Sequence variants of a nanobody against an Amycolatopsis DUF1508 protein

The target is a DUF1508 domain-containing protein from Amycolatopsis.

Target sequence: MAEPRFELVHISPEQLRGRGYTGSAGKVMWRFLSANNRSLAQSATSFPDAPSCADAVRALRGQLALAEVVTVRDTRGKWLWQLKIAGVAVGVSARSYQRRLHAVNSGNSFRDLAERSPAVSGARVRP

Starting nanobody, numbered sequentially along the chain: QVQLVESGGGLVQPGGSLRLSCAASGFTFSKYVMNWVRQPPGKGLEWVSGISDNPKRTTYADSVEGRFTIIRDNDKKMVYLQMTSLKTEDTAVYYCARYSFVGGGVSKDHEGQGTQVTVSS

In silico complex, binder last:
Amino acid sequence: MAEPRFELVHISPEQLRGRGYTGSAGKVMWRFLSANNRSLAQSATSFPDAPSCADAVRALRGQLALAEVVTVRDTRGKWLWQLKIAGVAVGVSARSYQRRLHAVNSGNSFRDLAERSPAVSGARVRP
Amino acid sequence: QVQLVESGGGLVQPGGSLRLSCAASGFTFSKYVMNWVRQPPGKGLEWVSGISDNPKRTTYADSVEGRFTIIRDNDKKMVYLQMTSLKTEDTAVYYCARYSFVGGGVSKDHEGQGTQVTVSS
Repeated sequence: MAEPRFELVHISPEQLRGRGYTGSAGKVMWRFLSANNRSLAQSATSFPDAPSCADAVRALRGQLALAEVVTVRDTRGKWLWQLKIAGVAVGVSARSYQRRLHAVNSGNSFRDLAERSPAVSGARVRP
Repeated sequence: QVQLVESGGGLVQPGGSLRLSCAASGFTFSKYVMNWVRQPPGKGLEWVSGISDNPKRTTYADSVEGRFTIIRDNDKKMVYLQMTSLKTEDTAVYYCARYSFVGGGVSKDHEGQGTQVTVSS
């Protein structure tokens, strides 16, 4: 079993477009993995490089207790969660859920696990 | 123009109490997360405490939890740090800091000049 943790990941322009992200092309995002190596969450935006993404993760970890978990419906009627601080989404669920309560529970679990996660090492980026 | 002005620091004995104040101006205060950070002598900045914009949520570094209380008054544009049970390791310059979120990231984007807290027997 691995520790629940943040990982920085490369993201291609095609992957960004498929997620609906626009604006300056970022090349890195973070994701958060469970002990079973399943993705629970990802950054709400992309970052230009690994150092900027790592800095965002470090800043987020210190502010997680100030965040609210908010749920939204997708076009198929399933539930996603967003982690919002001061009205801005900083993280989003990695998957959608059939029930709103499951999305809420997942978001709360992410916040709790992420707060206790190990520090993100350097600029290492996973493929 | 954004301004944060800290006050209320001073010399206090171990076990004592102080209340720090931060007056904010030049921005819509109620839309920002506010934090206290500190710089102990000869060390880098250390995060102390934060409070959400609405101010439903607070958070504290492990080293100060149970001893410090962060409070904000959105009408008066003030943030406070009530410190009790002070220890010599709490000696530092304390800064009030505005945190904002750009592009889905969290960053500190402004801080004041600081106020000195010295805990010494």

Every structure and binding effect we discuss is predicted by computation, and none is an experimental measurement.

1. We begin with Gly105→Val, at a binder glycine that has no consistent contact with the target. Following this mutation, the complex shows improved predicted binding, and the variant becomes our baseline. The valine brushes the target's Phe47, in a loop, and Ala56, in a helix, probably adding a little hydrophobic contact where there was no side chain.

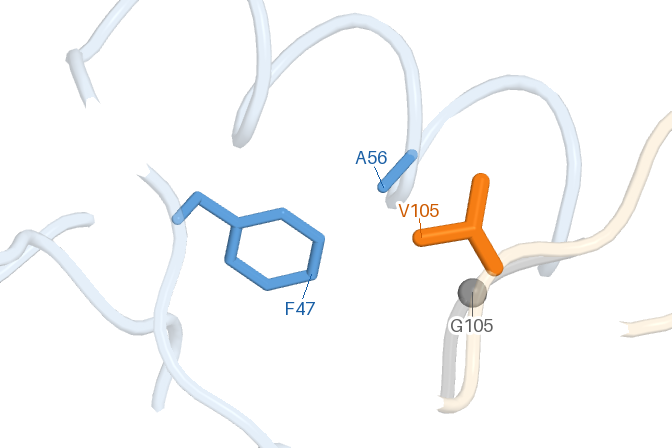
Gly105→Val beside target Phe47 and Ala56, with the old residue in gray, the new one in orange and target residues in blue. These views use one predicted model apiece and draw its polar contacts as dashes; the text counts only contacts that most of the models share.

2. In Gly103→Ser + Val105→Phe, the old glycine grazes target Thr45, while the valine lies lightly against target Phe47 and Ala56. The predicted consequence is greatly weakened binding. No reliable bound arrangement emerges. The ring may be too bulky, or the binder loop may need its glycine, but we cannot separate the two effects.

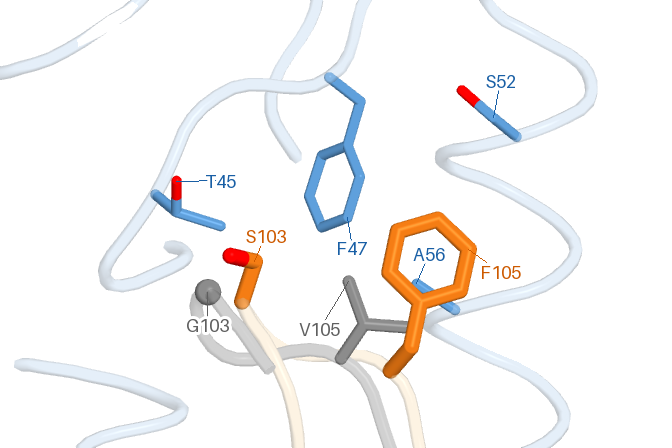
Gly103→Ser + Val105→Phe, with target Thr45, Phe47, Ser52 and Ala56.

3. Tyr99→Arg replaces an aromatic ring resting against Gln63 in a target helix. The predicted change in binding is a large decrease. The nanobody cannot be placed with confidence, so we can only infer that a flexible, charged chain is a poor substitute for the ring's flat surface.

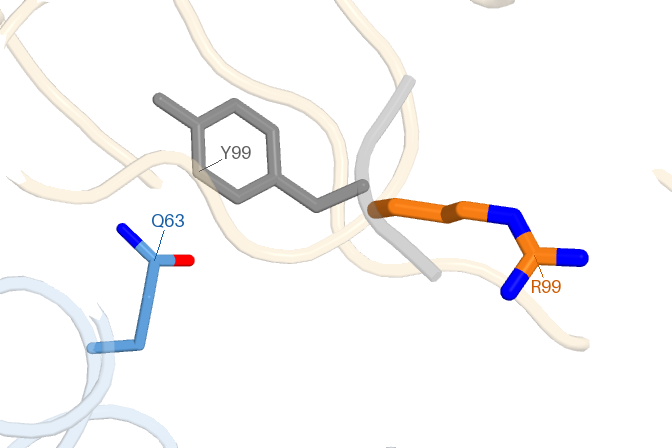
Tyr99→Arg, laid onto the baseline pose, with target Gln63.

4. Asn54→Arg changes a residue that hydrogen-bonds to Glu68 on a target strand. Introducing it lowers the binder's predicted affinity. Arg54 forms a salt bridge with Glu68, and binder Ser52 gains contact with target Leu66, but binder Arg57 loses its hydrogen bond to the backbone of target Ala65. An attractive charge pair apparently need not repay a disturbance nearby.

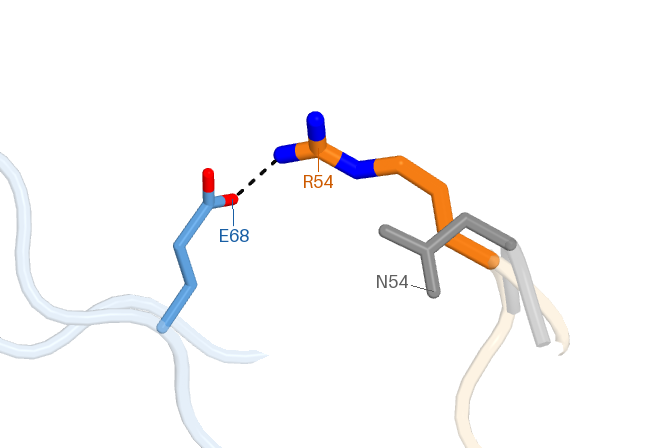
Asn54→Arg, with target Glu68.

5. Now take Gly104→Lys, where the glycine skims target Val88, Ala89 and Val90. Following this mutation, modelled binding is severely impaired. We have no trustworthy pose to inspect, but a long, charged side chain plausibly fits badly beside that nonpolar stretch.

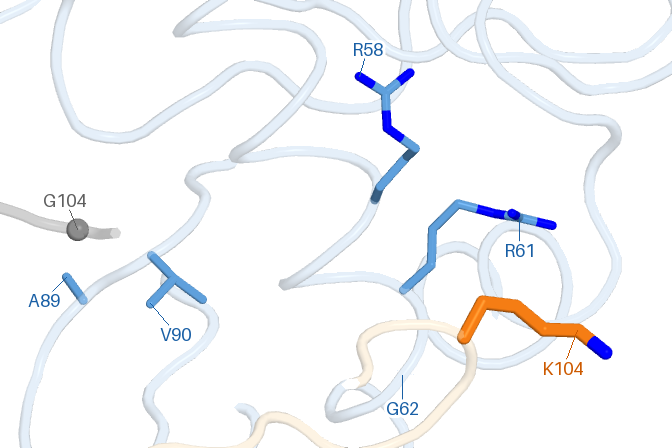
Gly104→Lys, laid onto the baseline pose, with target Arg58, Arg61, Gly62, Ala89 and Val90.

6. Val106→Lys alters a valine nestled against Ala59, Leu60 and Gln63 of the target helix. The expected consequence is much weaker binding than the baseline's. The complex has no dependable geometry, perhaps because this largely nonpolar spot lacks room for a longer side chain, and burying a charge would add to the cost.

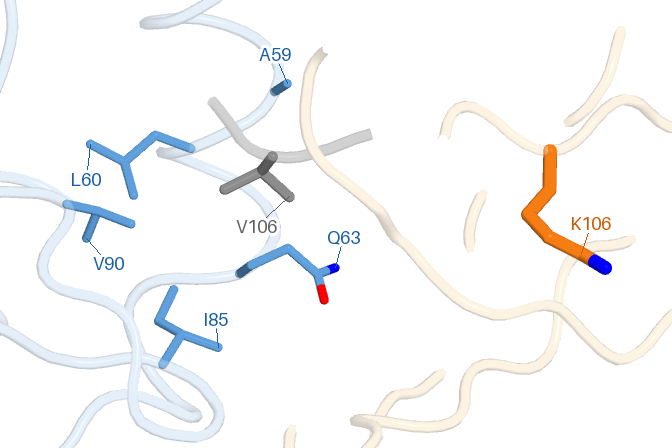
Val106→Lys, laid onto the baseline pose, with target Ala59, Leu60, Gln63, Ile85 and Val90.

7. Asp53→Met replaces a short, acidic side chain lying against Ala86 in a target loop. The computed change in binding is a steep decrease. The binder's placement becomes uncertain, and methionine may be too long or too nonpolar for this position.

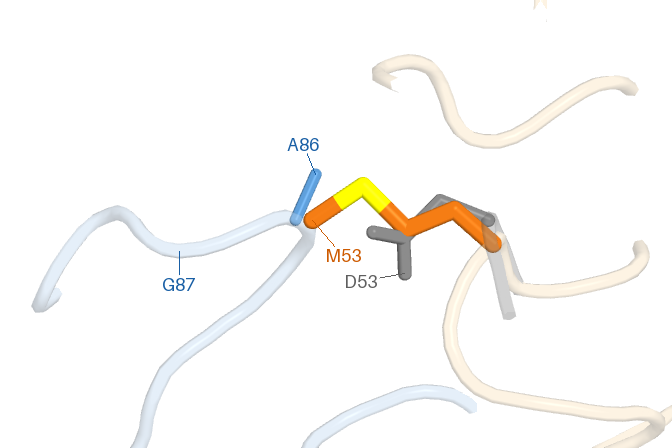
Asp53→Met, laid onto the baseline pose, with target Ala86 and Gly87.

8. Asp53→Val exchanges that same aspartate, on target Ala86, for a compact hydrophobic residue. Introducing it reduces predicted affinity. Valine finds no lasting target contact, and although binder Ser52 now meets target Leu66, binder Arg57 loses its bond to the target's Ala65 backbone. Length alone therefore seems not to explain the preference for aspartate, whose shape or polarity may matter.

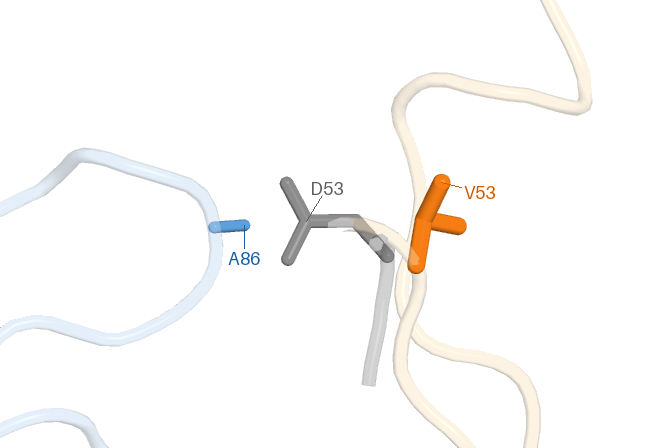
Asp53→Val, with target Ala86.

9. Gly50→Met adds a side chain where the binder only just reaches Leu66, a helical residue of the target. Following this mutation, predicted binding is badly impaired. No convincing complex results, which suggests that glycine leaves space the interface needs.

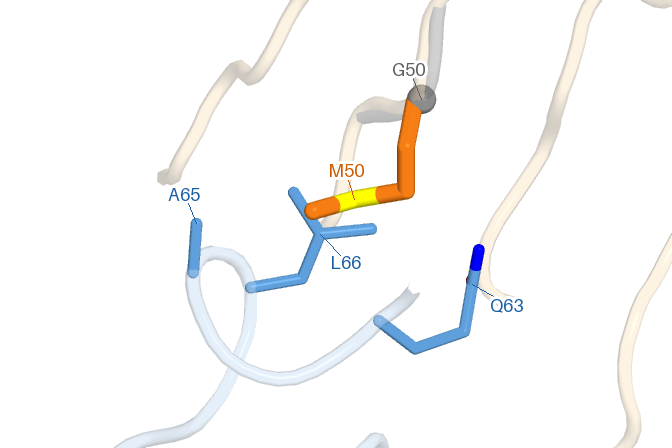
Gly50→Met, laid onto the baseline pose, with target Gln63, Ala65 and Leu66.

10. Pro55→Gly changes a residue with no persistent target contact. The predicted consequence is strengthened binding, and Gly55 joins Val105 in the baseline. Glycine makes no persistent contact either, so contacts do not explain the gain. Possibly, removing proline's rigid ring lets the surrounding loop settle more comfortably.

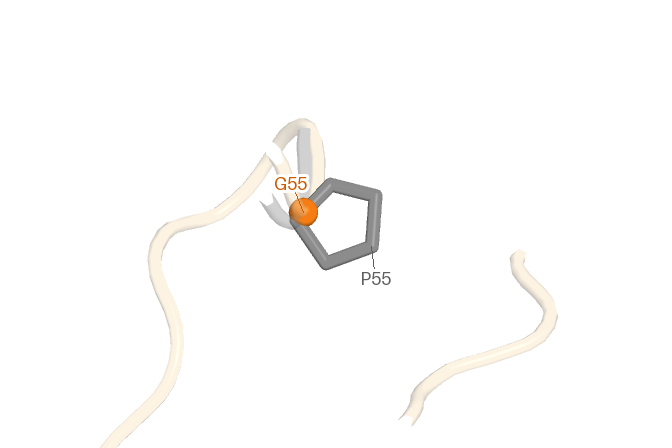
Pro55→Gly, with no target residue close enough to draw.

11. In Asn54→Gln + Phe101→Val, the asparagine hydrogen-bonds to target Glu68, and the phenylalanine leans on target Gln63, Ile85 and Val88. The predicted change in binding is an increase, and both mutations enter the baseline. Gln54 has no regular partner, while Val101 sits against the target's strand residues Ile85, Val88 and Val90. A compact, branched side chain may suit this hydrophobic patch, though neither mutation can take the credit alone.

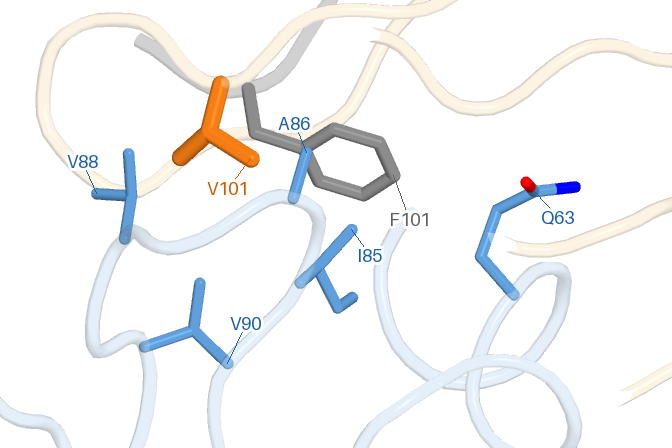
Phe101→Val, with target Gln63, Ile85, Ala86, Val88 and Val90.

12. Gly50→Trp returns us to the glycine in glancing contact with target Leu66. Introducing it sharply decreases expected affinity. As with methionine, the nanobody finds no reliable placement, supporting the inference that this position has little room.

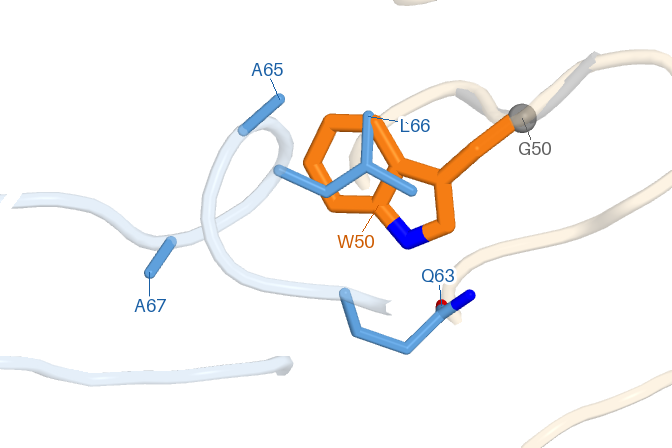
Gly50→Trp, laid onto the baseline pose, with target Gln63, Ala65, Leu66 and Ala67.

13. Lys31→Glu + Asp53→Phe changes two neighbors of target Ala86: the lysine brushes it, and the aspartate rests on it, near the like charge of target Glu68. Following these mutations, modelled binding is greatly impaired. Glu31 makes a backbone-to-backbone hydrogen bond with target Gly87, and Phe53 contacts target Glu68, Lys84 and Gly87. Binder Ser52 and Gln54 also gain hydrogen bonds to Glu68. However, binder Asn35 loses its bond to target Gln63, and binder Arg57 leaves target Leu66. The lost contacts may matter more than the new ones, though we cannot assign the result to either mutation.

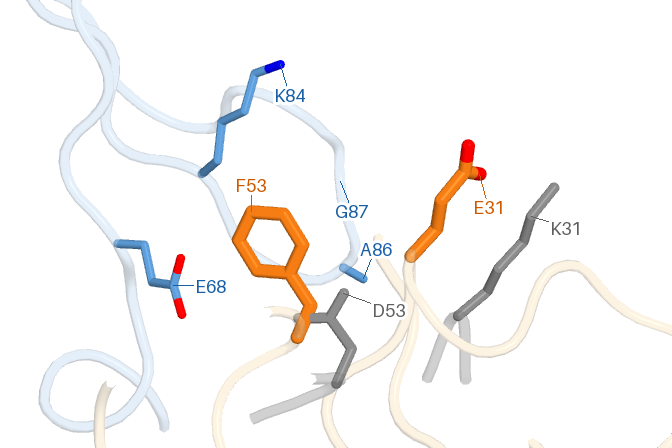
Lys31→Glu + Asp53→Phe, with target Glu68, Lys84, Ala86 and Gly87.

14. Val101→Ala shortens the side chain touching target Ile85, Val88 and Val90. The computed consequence is weakened binding. Alanine keeps the first two contacts but misses Val90, and binder Val105 shifts from target Ala56 to Phe47. Since phenylalanine also lacks the Val90 contact, valine's shape may cover this patch best.

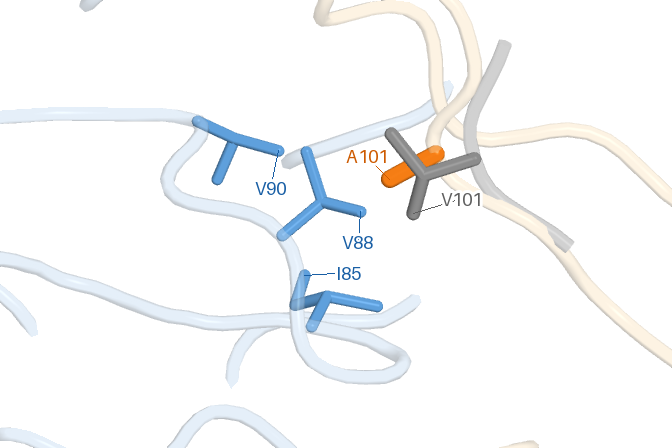
Val101→Ala, with target Ile85, Val88 and Val90.

15. Val106→Leu lengthens a side chain that, in this baseline, meets target Ala59, Gln63 and Ile85. The predicted change in binding is a large decrease. Leucine retains Gln63 and Ile85 but loses Ala59, and binder Asn35 no longer hydrogen-bonds to Gln63. Together with the lysine variant, this suggests a tight fit, where being hydrophobic is not enough.

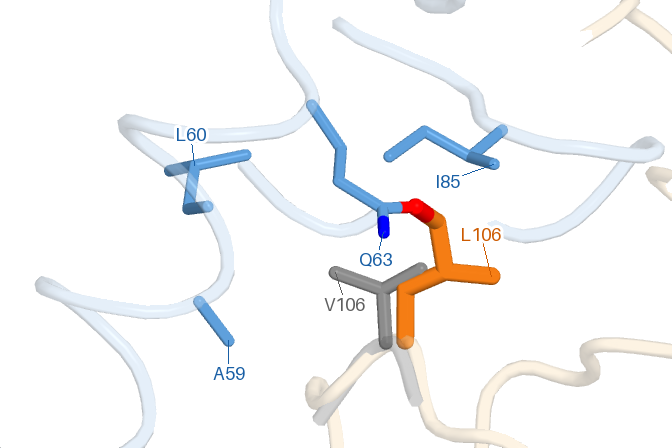
Val106→Leu, with target Ala59, Leu60, Gln63 and Ile85.

16. Arg57→Ile replaces an arginine that hydrogen-bonds to the target backbone at Ala65 and Ala67 and lies against target Leu66 and the similarly charged Arg111. Introducing it greatly reduces predicted affinity. Isoleucine touches target Leu66 and Glu68, but its side chain cannot form hydrogen bonds. Elsewhere in the binder, Val101 loses target Val90, Val106 loses target Ile85, and Val105 moves from target Ala56 to Phe47. Arginine's backbone bonds probably help position the whole interface, outweighing any charge repulsion.

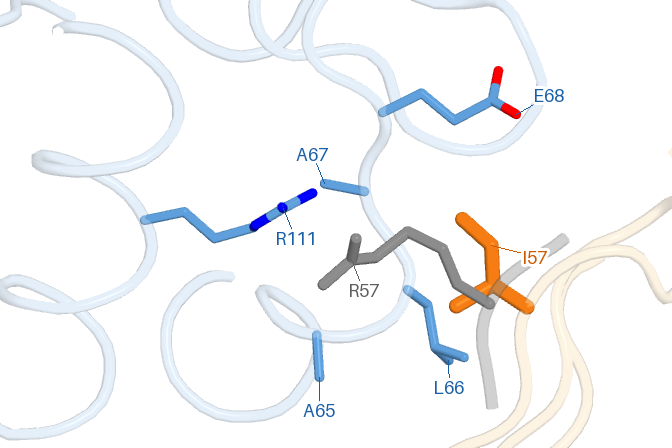
Arg57→Ile, with target Ala65, Leu66, Ala67, Glu68 and Arg111.

The best design overall carries Asn54→Gln + Pro55→Gly + Phe101→Val + Gly105→Val. It is predicted to bind far better than the starting nanobody, and its interface is modelled with confidence.

Its sequence is: QVQLVESGGGLVQPGGSLRLSCAASGFTFSKYVMNWVRQPPGKGLEWVSGISDQGKRTTYADSVEGRFTIIRDNDKKMVYLQMTSLKTEDTAVYYCARYSVVGGVVSKDHEGQGTQVTVSS

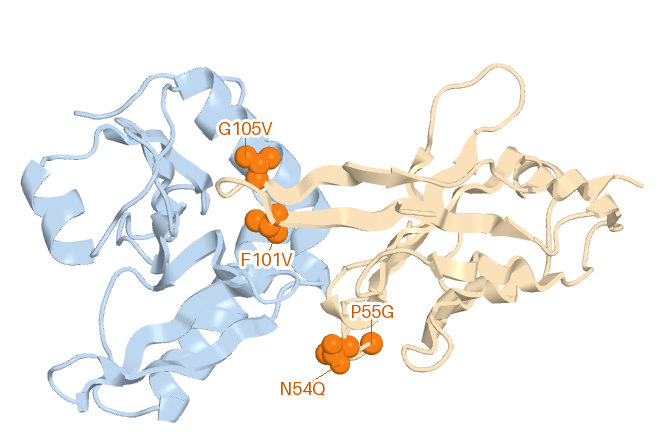
The whole final complex, with the target in pale blue, the binder in pale orange and the side chains that differ from the start as orange spheres.

So what does this target want from a binder? The predictions favor compact hydrophobic side chains: Val101 on the target's Ile85, Val88 and Val90, Val105 on its Ala56, and Val106 against its Ala59, Gln63 and Ile85. They also favor keeping the hydrogen bonds from binder Arg57 to the target backbone and from binder Asn35 to target Gln63. Binder Tyr99 supplies an aromatic face for Gln63, Asp53 a short polar side chain at target Ala86, and Thr59 contact with target Ala65 and Leu66, although Asn35 and Thr59 are never varied.

The predictions also prefer glycine at binder positions 50, 55 and 104, probably for space or flexibility. They disfavor positive charge at 54, 99, 104 and 106, hydrophobic replacements at 53 and 57, shortening Val101 and lengthening Val106. A bond to target Glu68 appears dispensable, and new contacts seem a poor trade whenever they cost the hydrogen bonds of binder Arg57 or Asn35.